# Fitting a nanobody to a three-helix bundle

How can a binder cover a patch of hydrophobic side chains while accommodating the charged and polar groups around it? That is the problem posed by this site on a three-helix bundle dimerization domain-containing protein from Microbacterium.

Target sequence: MSATNPHDEYEALLYATERLLRRFPDVAEEAILQLIAGEVATFDHAKFRDYVPVLVEGRVRRQLQRTARGTAADTLLAS

Starting nanobody: QVQLVESGGGLVQAGGSLRLACIASGRTFSIFVMAWFRQAPGKEREFVAAIITILGSTYYGESVKGRFTISRDNAKNTVYLQMNRLKPEDTAVYFCAAGNNVSRREILSGGGYFWGQGTQVTVSS

Modelled complex:
Amino acid sequence: MSATNPHDEYEALLYATERLLRRFPDVAEEAILQLIAGEVATFDHAKFRDYVPVLVEGRVRRQLQRTARGTAADTLLAS
Amino acid sequence: QVQLVESGGGLVQAGGSLRLACIASGRTFSIFVMAWFRQAPGKEREFVAAIITILGSTYYGESVKGRFTISRDNAKNTVYLQMNRLKPEDTAVYFCAAGNNVSRREILSGGGYFWGQGTQVTVSS
């Protein structure tokens, strides 16, 4: 999906947010939103924004996956 | 980097209605929360309403719940505050605020926002 204007970018971010919420149901909504907001800020000066929502989703997903693996490992060690 | 301009304030009789608008410009794609606060003379700034731009979730202060509605246009750079059944105690300067801190605590506290210059609302008896 191409996000060539602000309306399209917001819509793409909405769908990315919904996908992340479904994939990580045990992560608080505001935590996922805060991660997305932080990643969007890293593209603040980008001139070509077509892939910003895709890149943001990928970065947040990988961060959440890494945290989930860390949490599982911590639980095993404690037991 | 974000500029906010409020409009729609004025003088209205008790029981009346007003609609405030706030237009954001600049780096609006980094705005995840838009909110309204108000401040009456001699009082602390009070949270009025907020909307999380991506998901459309809304929050209201207890004194305005059921009377005020926050909404956002399709372009997502303008937020509105529809104020119905206005009371003299609603008299204040109303400030638009925008930011990227989506936690409930930060939304309500007024920390970390860009602020507009405010628009006066006066409700006469």

Every structure and binding effect here comes from computation, not experiment. Numbering runs sequentially along each chain, with no antibody scheme. Substitutions are always in the nanobody, and each design is compared with the parent, the best design so far.

## Design 1

Problem: Quick sanity check on asparagine in place of Ser30 and threonine in place of Leu55: gain, loss, or wash?

Solution: A predicted gain. In CDR1, Ser30 only grazes target Asp44, whereas the longer asparagine hydrogen-bonds to it. In CDR2, Leu55 lies against target Thr17, Glu29 and Leu33, and threonine keeps only Leu33. The new bond may outweigh the lost packing, but neither substitution is tested alone. This becomes the parent.

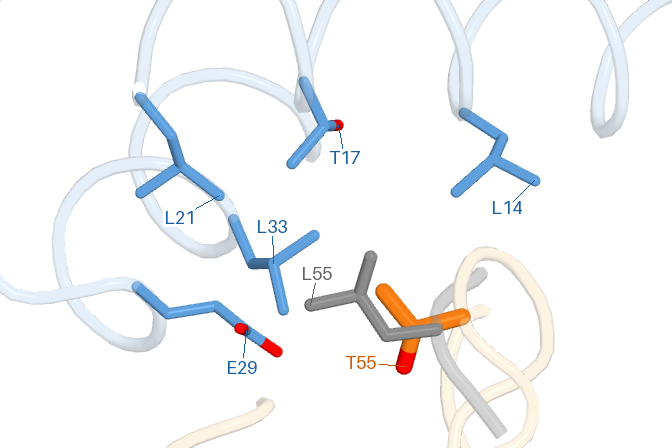
Threonine (orange) in place of Leu55 (gray), with target residues including Thr17, Glu29 and Leu33 in blue. In every panel, a dashed line is a polar contact in that particular model; the text counts only contacts that most of the models share.

## Design 2

Problem: Do leucine in place of Phe29 and valine in place of Thr55 weaken binding?

Solution: Yes, the prediction is far weaker, with no reliable pose. The parent's Phe29, in CDR1, rests against target Thr4, Asn5, Pro6, Glu9 and Arg49. Leucine lacks its flat ring, and valine removes the hydroxyl beside target Leu33. Either could matter.

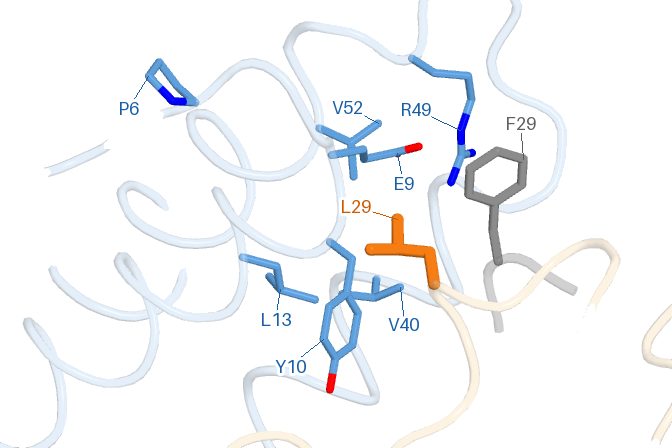
Leucine in place of Phe29, near target Pro6, Glu9 and Arg49.

## Design 3

Problem: Would you expect serine in place of Phe29 and aspartate in place of Asn30 to destabilise the complex?

Solution: Yes, it is likely much less stable, and its arrangement is uncertain. Serine probably cannot replace the ring's packing, while aspartate turns a hydrogen-bond donor to target Asp44 into a like charge.

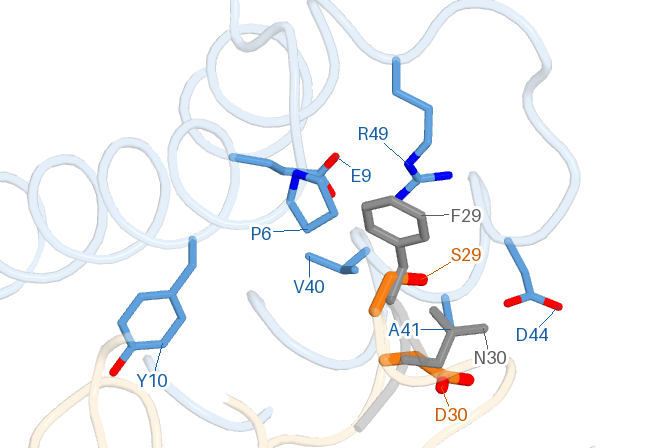
Serine in place of Phe29 and aspartate in place of Asn30, with target Pro6, Asp44 and Arg49.

## Design 4

Problem: Tyrosine in place of Arg27 and threonine in place of Ile54: gain, loss, or wash?

Solution: A large predicted loss, with no dependable pose. Arg27, in CDR1, forms a salt bridge with target Asp44 and a hydrogen bond with target His45. Ile54, in CDR2, nestles against target Leu13, Leu14 and Leu33. Tyrosine gives up the charge, and threonine brings a hydroxyl to a greasy patch, so both are suspects.

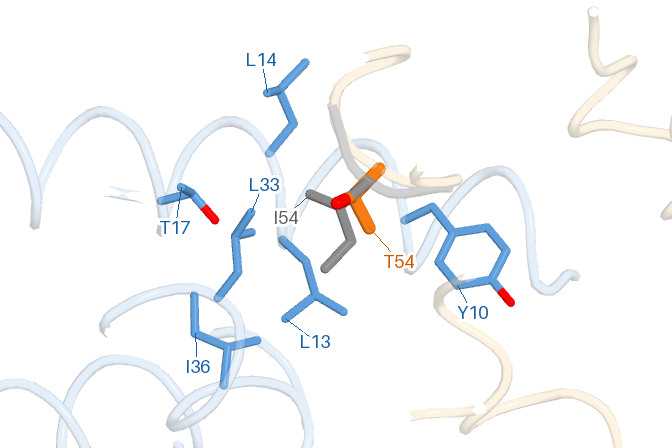
Threonine in place of Ile54, overlaid on the parent's pose beside target Leu13, Leu14 and Leu33.

## Design 5

Problem: Do aspartate in place of Ser57 and proline in place of Ser103 weaken binding?

Solution: Yes, sharply in the prediction, which settles on no clear pose. Ser57 in CDR2 brushes target Glu29, and Ser103 in CDR3 sits against target Glu30. Aspartate may be repelled by this acidic edge, and proline may distort the loop.

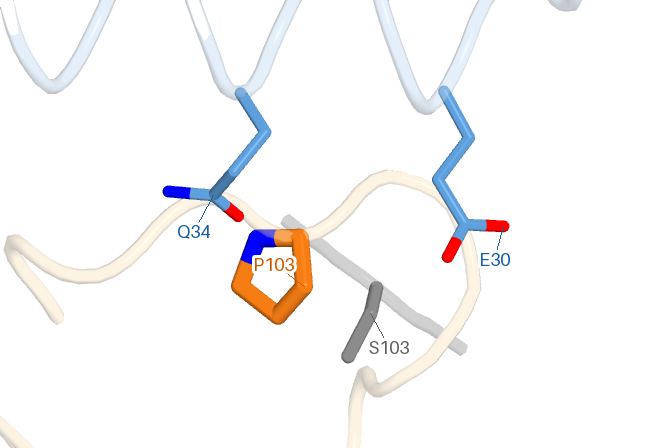
Proline in place of Ser103, overlaid on the parent's pose near target Glu30 and Gln34.

## Design 6

Problem: Would you expect isoleucine in place of Thr55 and valine in place of Ser103 to destabilise the complex?

Solution: Yes, it is likely greatly destabilised. Isoleucine reaches target Thr17 and Glu29 as well as Leu33, much as the original leucine does. Valine trades serine's packing on target Glu30 for glancing contact with Glu30 and Gln34. Broader contact at 55 evidently guarantees nothing, though the blame cannot be divided.

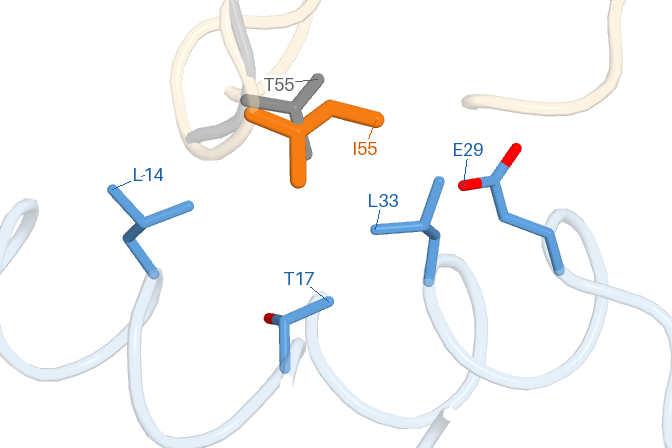
Isoleucine in place of Thr55, with target Thr17, Glu29 and Leu33.

## Design 7

Problem: Quick check on glutamine in place of Phe29 and proline in place of Ile54: gain, loss, or wash?

Solution: A heavy predicted loss, and the pose is unreliable. A polar amide replaces the ring near target Pro6 and Arg49, while short, rigid proline probably covers the target's leucines poorly.

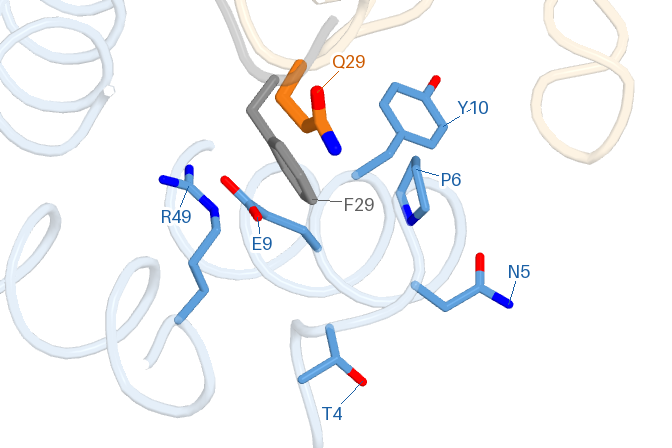
Glutamine in place of Phe29, near target Pro6, Glu9 and Arg49.

## Design 8

Problem: Do lysine in place of Arg27 and tyrosine in place of Ser103 weaken binding?

Solution: No, they are predicted to strengthen it. Lysine loses the salt bridge to target Asp44 and only skims His45. Tyrosine extends serine's contact with target Glu30 to Ala31 and Gln34, and the nanobody's Val102 now reaches Glu30 too. The ring's wider coverage plausibly drives the gain, although it is not isolated. This is the new parent.

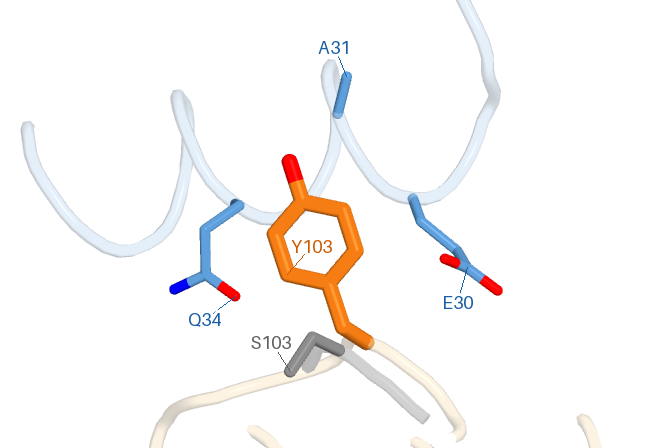
Tyrosine in place of Ser103, with target Glu30, Ala31 and Gln34.

## Design 9

Problem: Would you expect phenylalanine in place of Ile54 to destabilise the complex?

Solution: Yes, a steep drop in stability is predicted. The ring keeps target Leu13, Leu14 and Leu33 and adds Tyr10 and Thr17. However, the nanobody's Arg72 slips off target Tyr10, and its Val102 off target Glu30. The extra bulk may shift the whole fit.

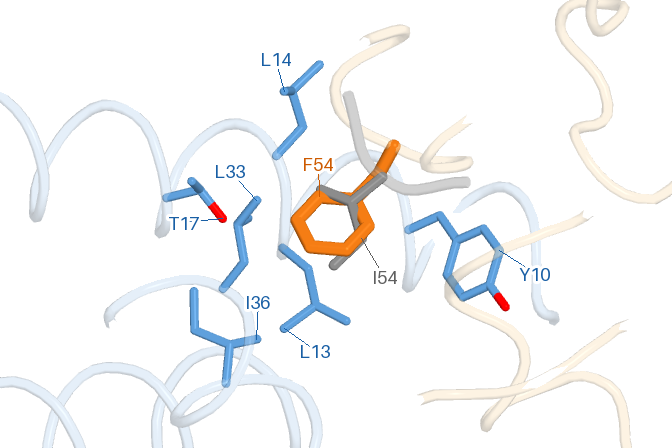
Phenylalanine in place of Ile54, among target Tyr10, Leu13, Leu14, Thr17 and Leu33.

## Design 10

Problem: Aspartate in place of Asn30 and asparagine in place of Arg104: gain, loss, or wash?

Solution: A large computed loss, with no trustworthy pose. As in Design 3, aspartate would face target Asp44. Arg104 in CDR3 has only marginal contact with target Glu30, but removing its positive charge could also hurt on this acidic surface.

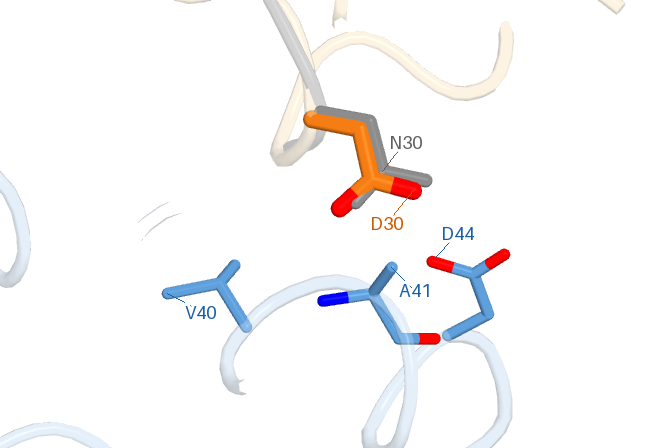
Aspartate in place of Asn30, overlaid on the parent's pose near target Val40, Ala41 and Asp44.

## Design 11

Problem: Does methionine in place of Thr53 weaken binding?

Solution: No, predicted binding strengthens. Threonine in CDR2 hardly reaches target Tyr10, while methionine packs against it. The framework's Asn74 also settles on that ring as Arg72 leaves it. A long, flexible, nonpolar side chain seems to suit the aromatic surface. This design becomes the parent.

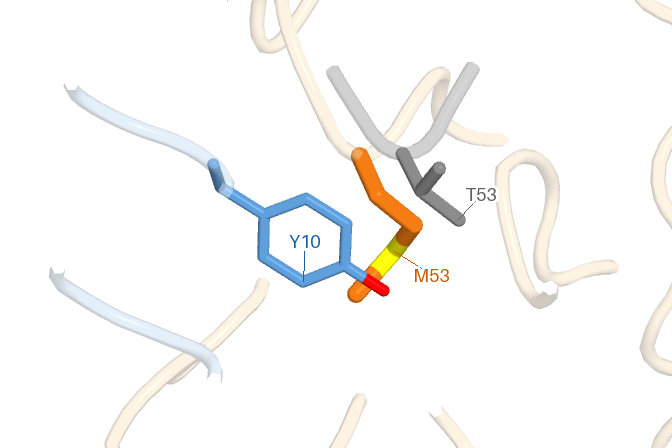
Methionine in place of Thr53, beside target Tyr10.

## Design 12

Problem: Would you expect lysine in place of Ser57 and serine in place of Val102 to destabilise the complex?

Solution: Yes, it is likely far less stable. Ser57 brushes target Glu29, but lysine finds no lasting partner despite its complementary charge. Serine at 102 retains contact with target Leu33 and the backbone hydrogen bond to Gln34, yet loses valine's packing on Gln34, which may contribute.

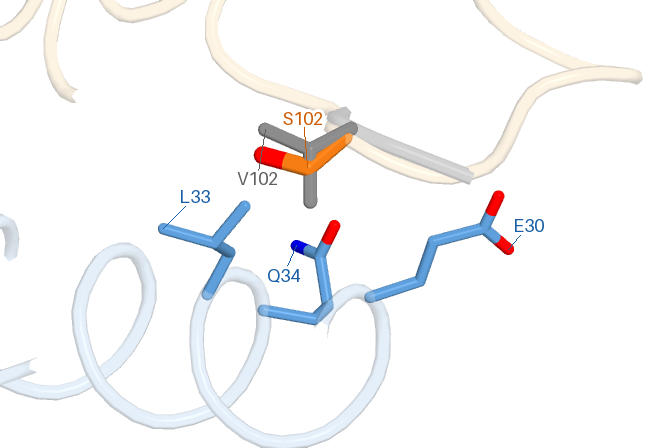
Serine in place of Val102, with target Glu30, Leu33 and Gln34.

## Design 13

Problem: Sanity check on serine in place of Phe29 alone: gain, loss, or wash?

Solution: A major predicted loss. In this parent the ring lies against target Arg49, whereas serine merely grazes that residue and Glu9, Tyr10, Leu13 and Val40. The framework's Asn77 also loses target Pro6. The ring appears to anchor CDR1, consistent with Designs 2, 3 and 7.

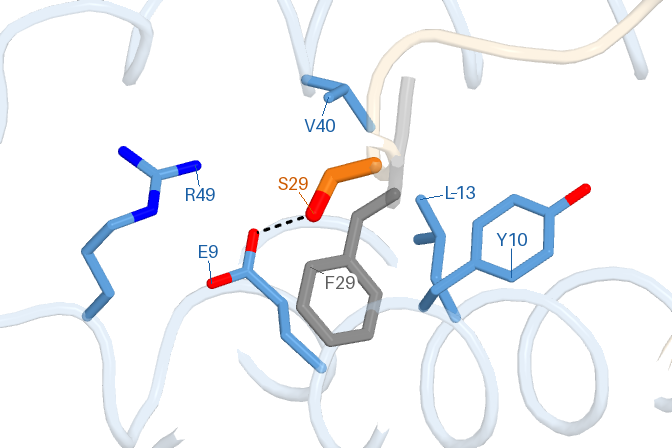
Serine in place of Phe29 near target Tyr10 and Arg49, with the parent overlaid on the new pose.

## Design 14

Problem: Does aspartate in place of Thr55 weaken binding?

Solution: Yes, predicted binding falls drastically, and no convincing pose emerges. Threonine rests on target Leu33. A carboxylate there would sit between that hydrophobic side chain and target Glu29, probably suiting neither.

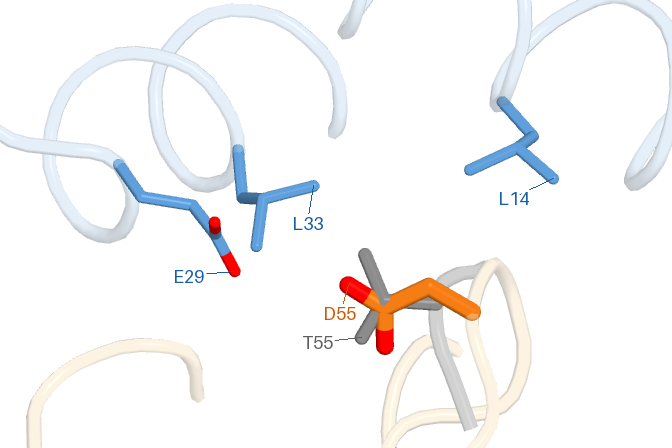
Aspartate in place of Thr55, overlaid on the parent's pose near target Leu14, Glu29 and Leu33.

## Design 15

Problem: Would you expect asparagine in place of Phe32 and tryptophan in place of Tyr103 to destabilise the complex?

Solution: Yes, severely in the prediction, and the pose is in doubt. Phe32 in CDR1 covers target Ala37 and Val40, a nonpolar surface ill suited to an amide. Tryptophan might also crowd tyrosine's spot on target Glu30, Ala31 and Gln34.

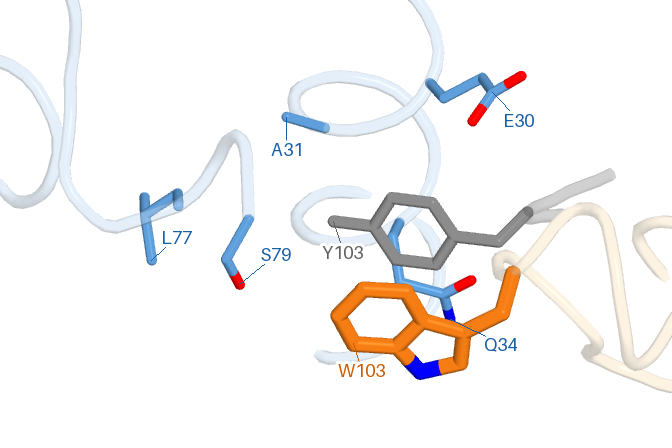
Tryptophan in place of Tyr103, overlaid on the parent's pose near target Glu30, Ala31 and Gln34.

## Design 16

Problem: Methionine in place of Ile54 and isoleucine in place of Tyr103: gain, loss, or wash?

Solution: A large predicted loss. Methionine keeps the target's three leucines and adds Tyr10, while isoleucine keeps target Glu30 and Gln34 but misses Ala31. The nanobody's Asn100 also loses its backbone hydrogen bond to target Gln34. Either substitution may unsettle the loops.

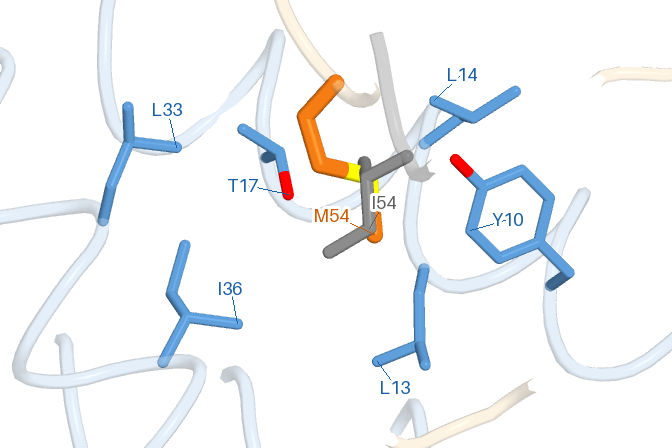
Methionine in place of Ile54, among target Tyr10, Leu13, Leu14 and Leu33.

## What this target wants

Design 11 is the best overall, with a confidently modelled interface and far better predicted binding than the start. It carries Lys27, Asn30, Met53, Thr55 and Tyr103.

Final nanobody: QVQLVESGGGLVQAGGSLRLACIASGKTFNIFVMAWFRQAPGKEREFVAAIIMITGSTYYGESVKGRFTISRDNAKNTVYLQMNRLKPEDTAVYFCAAGNNVYRREILSGGGYFWGQGTQVTVSS

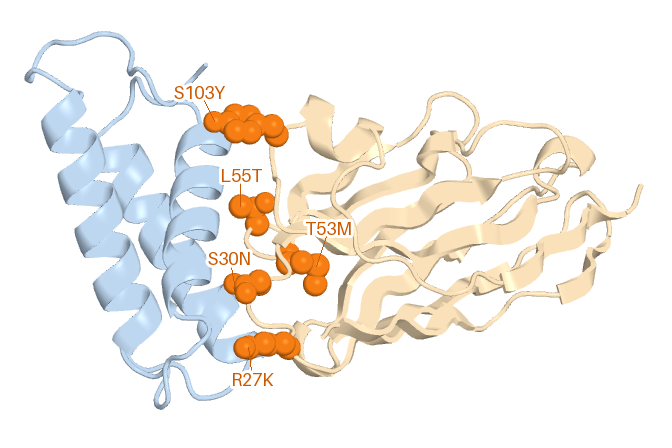
The final complex, with the target pale blue, the nanobody pale orange and substituted side chains as orange spheres.

The predictions favor nonpolar side chains of the right shape: Phe29 against target Arg49, Met53 on target Tyr10, and Ile54 on the target's Leu13, Leu14 and Leu33. Single substitutions support each of these.

With less direct evidence, they favor a neutral hydrogen-bond donor at 30 for target Asp44, Phe32 over target Ala37 and Val40, and small, uncharged threonine at 55 beside target Leu33. In CDR3, Val102 and Tyr103 cover the target helix from Glu30 to Gln34. Backbone hydrogen bonds link the nanobody's Ile31 to target Tyr10, and its Asn100 and Val102 to target Gln34.

The predictions argue against placing aspartate near the target's acidic residues, removing the ring at 29, or enlarging Ile54 simply to make more contact.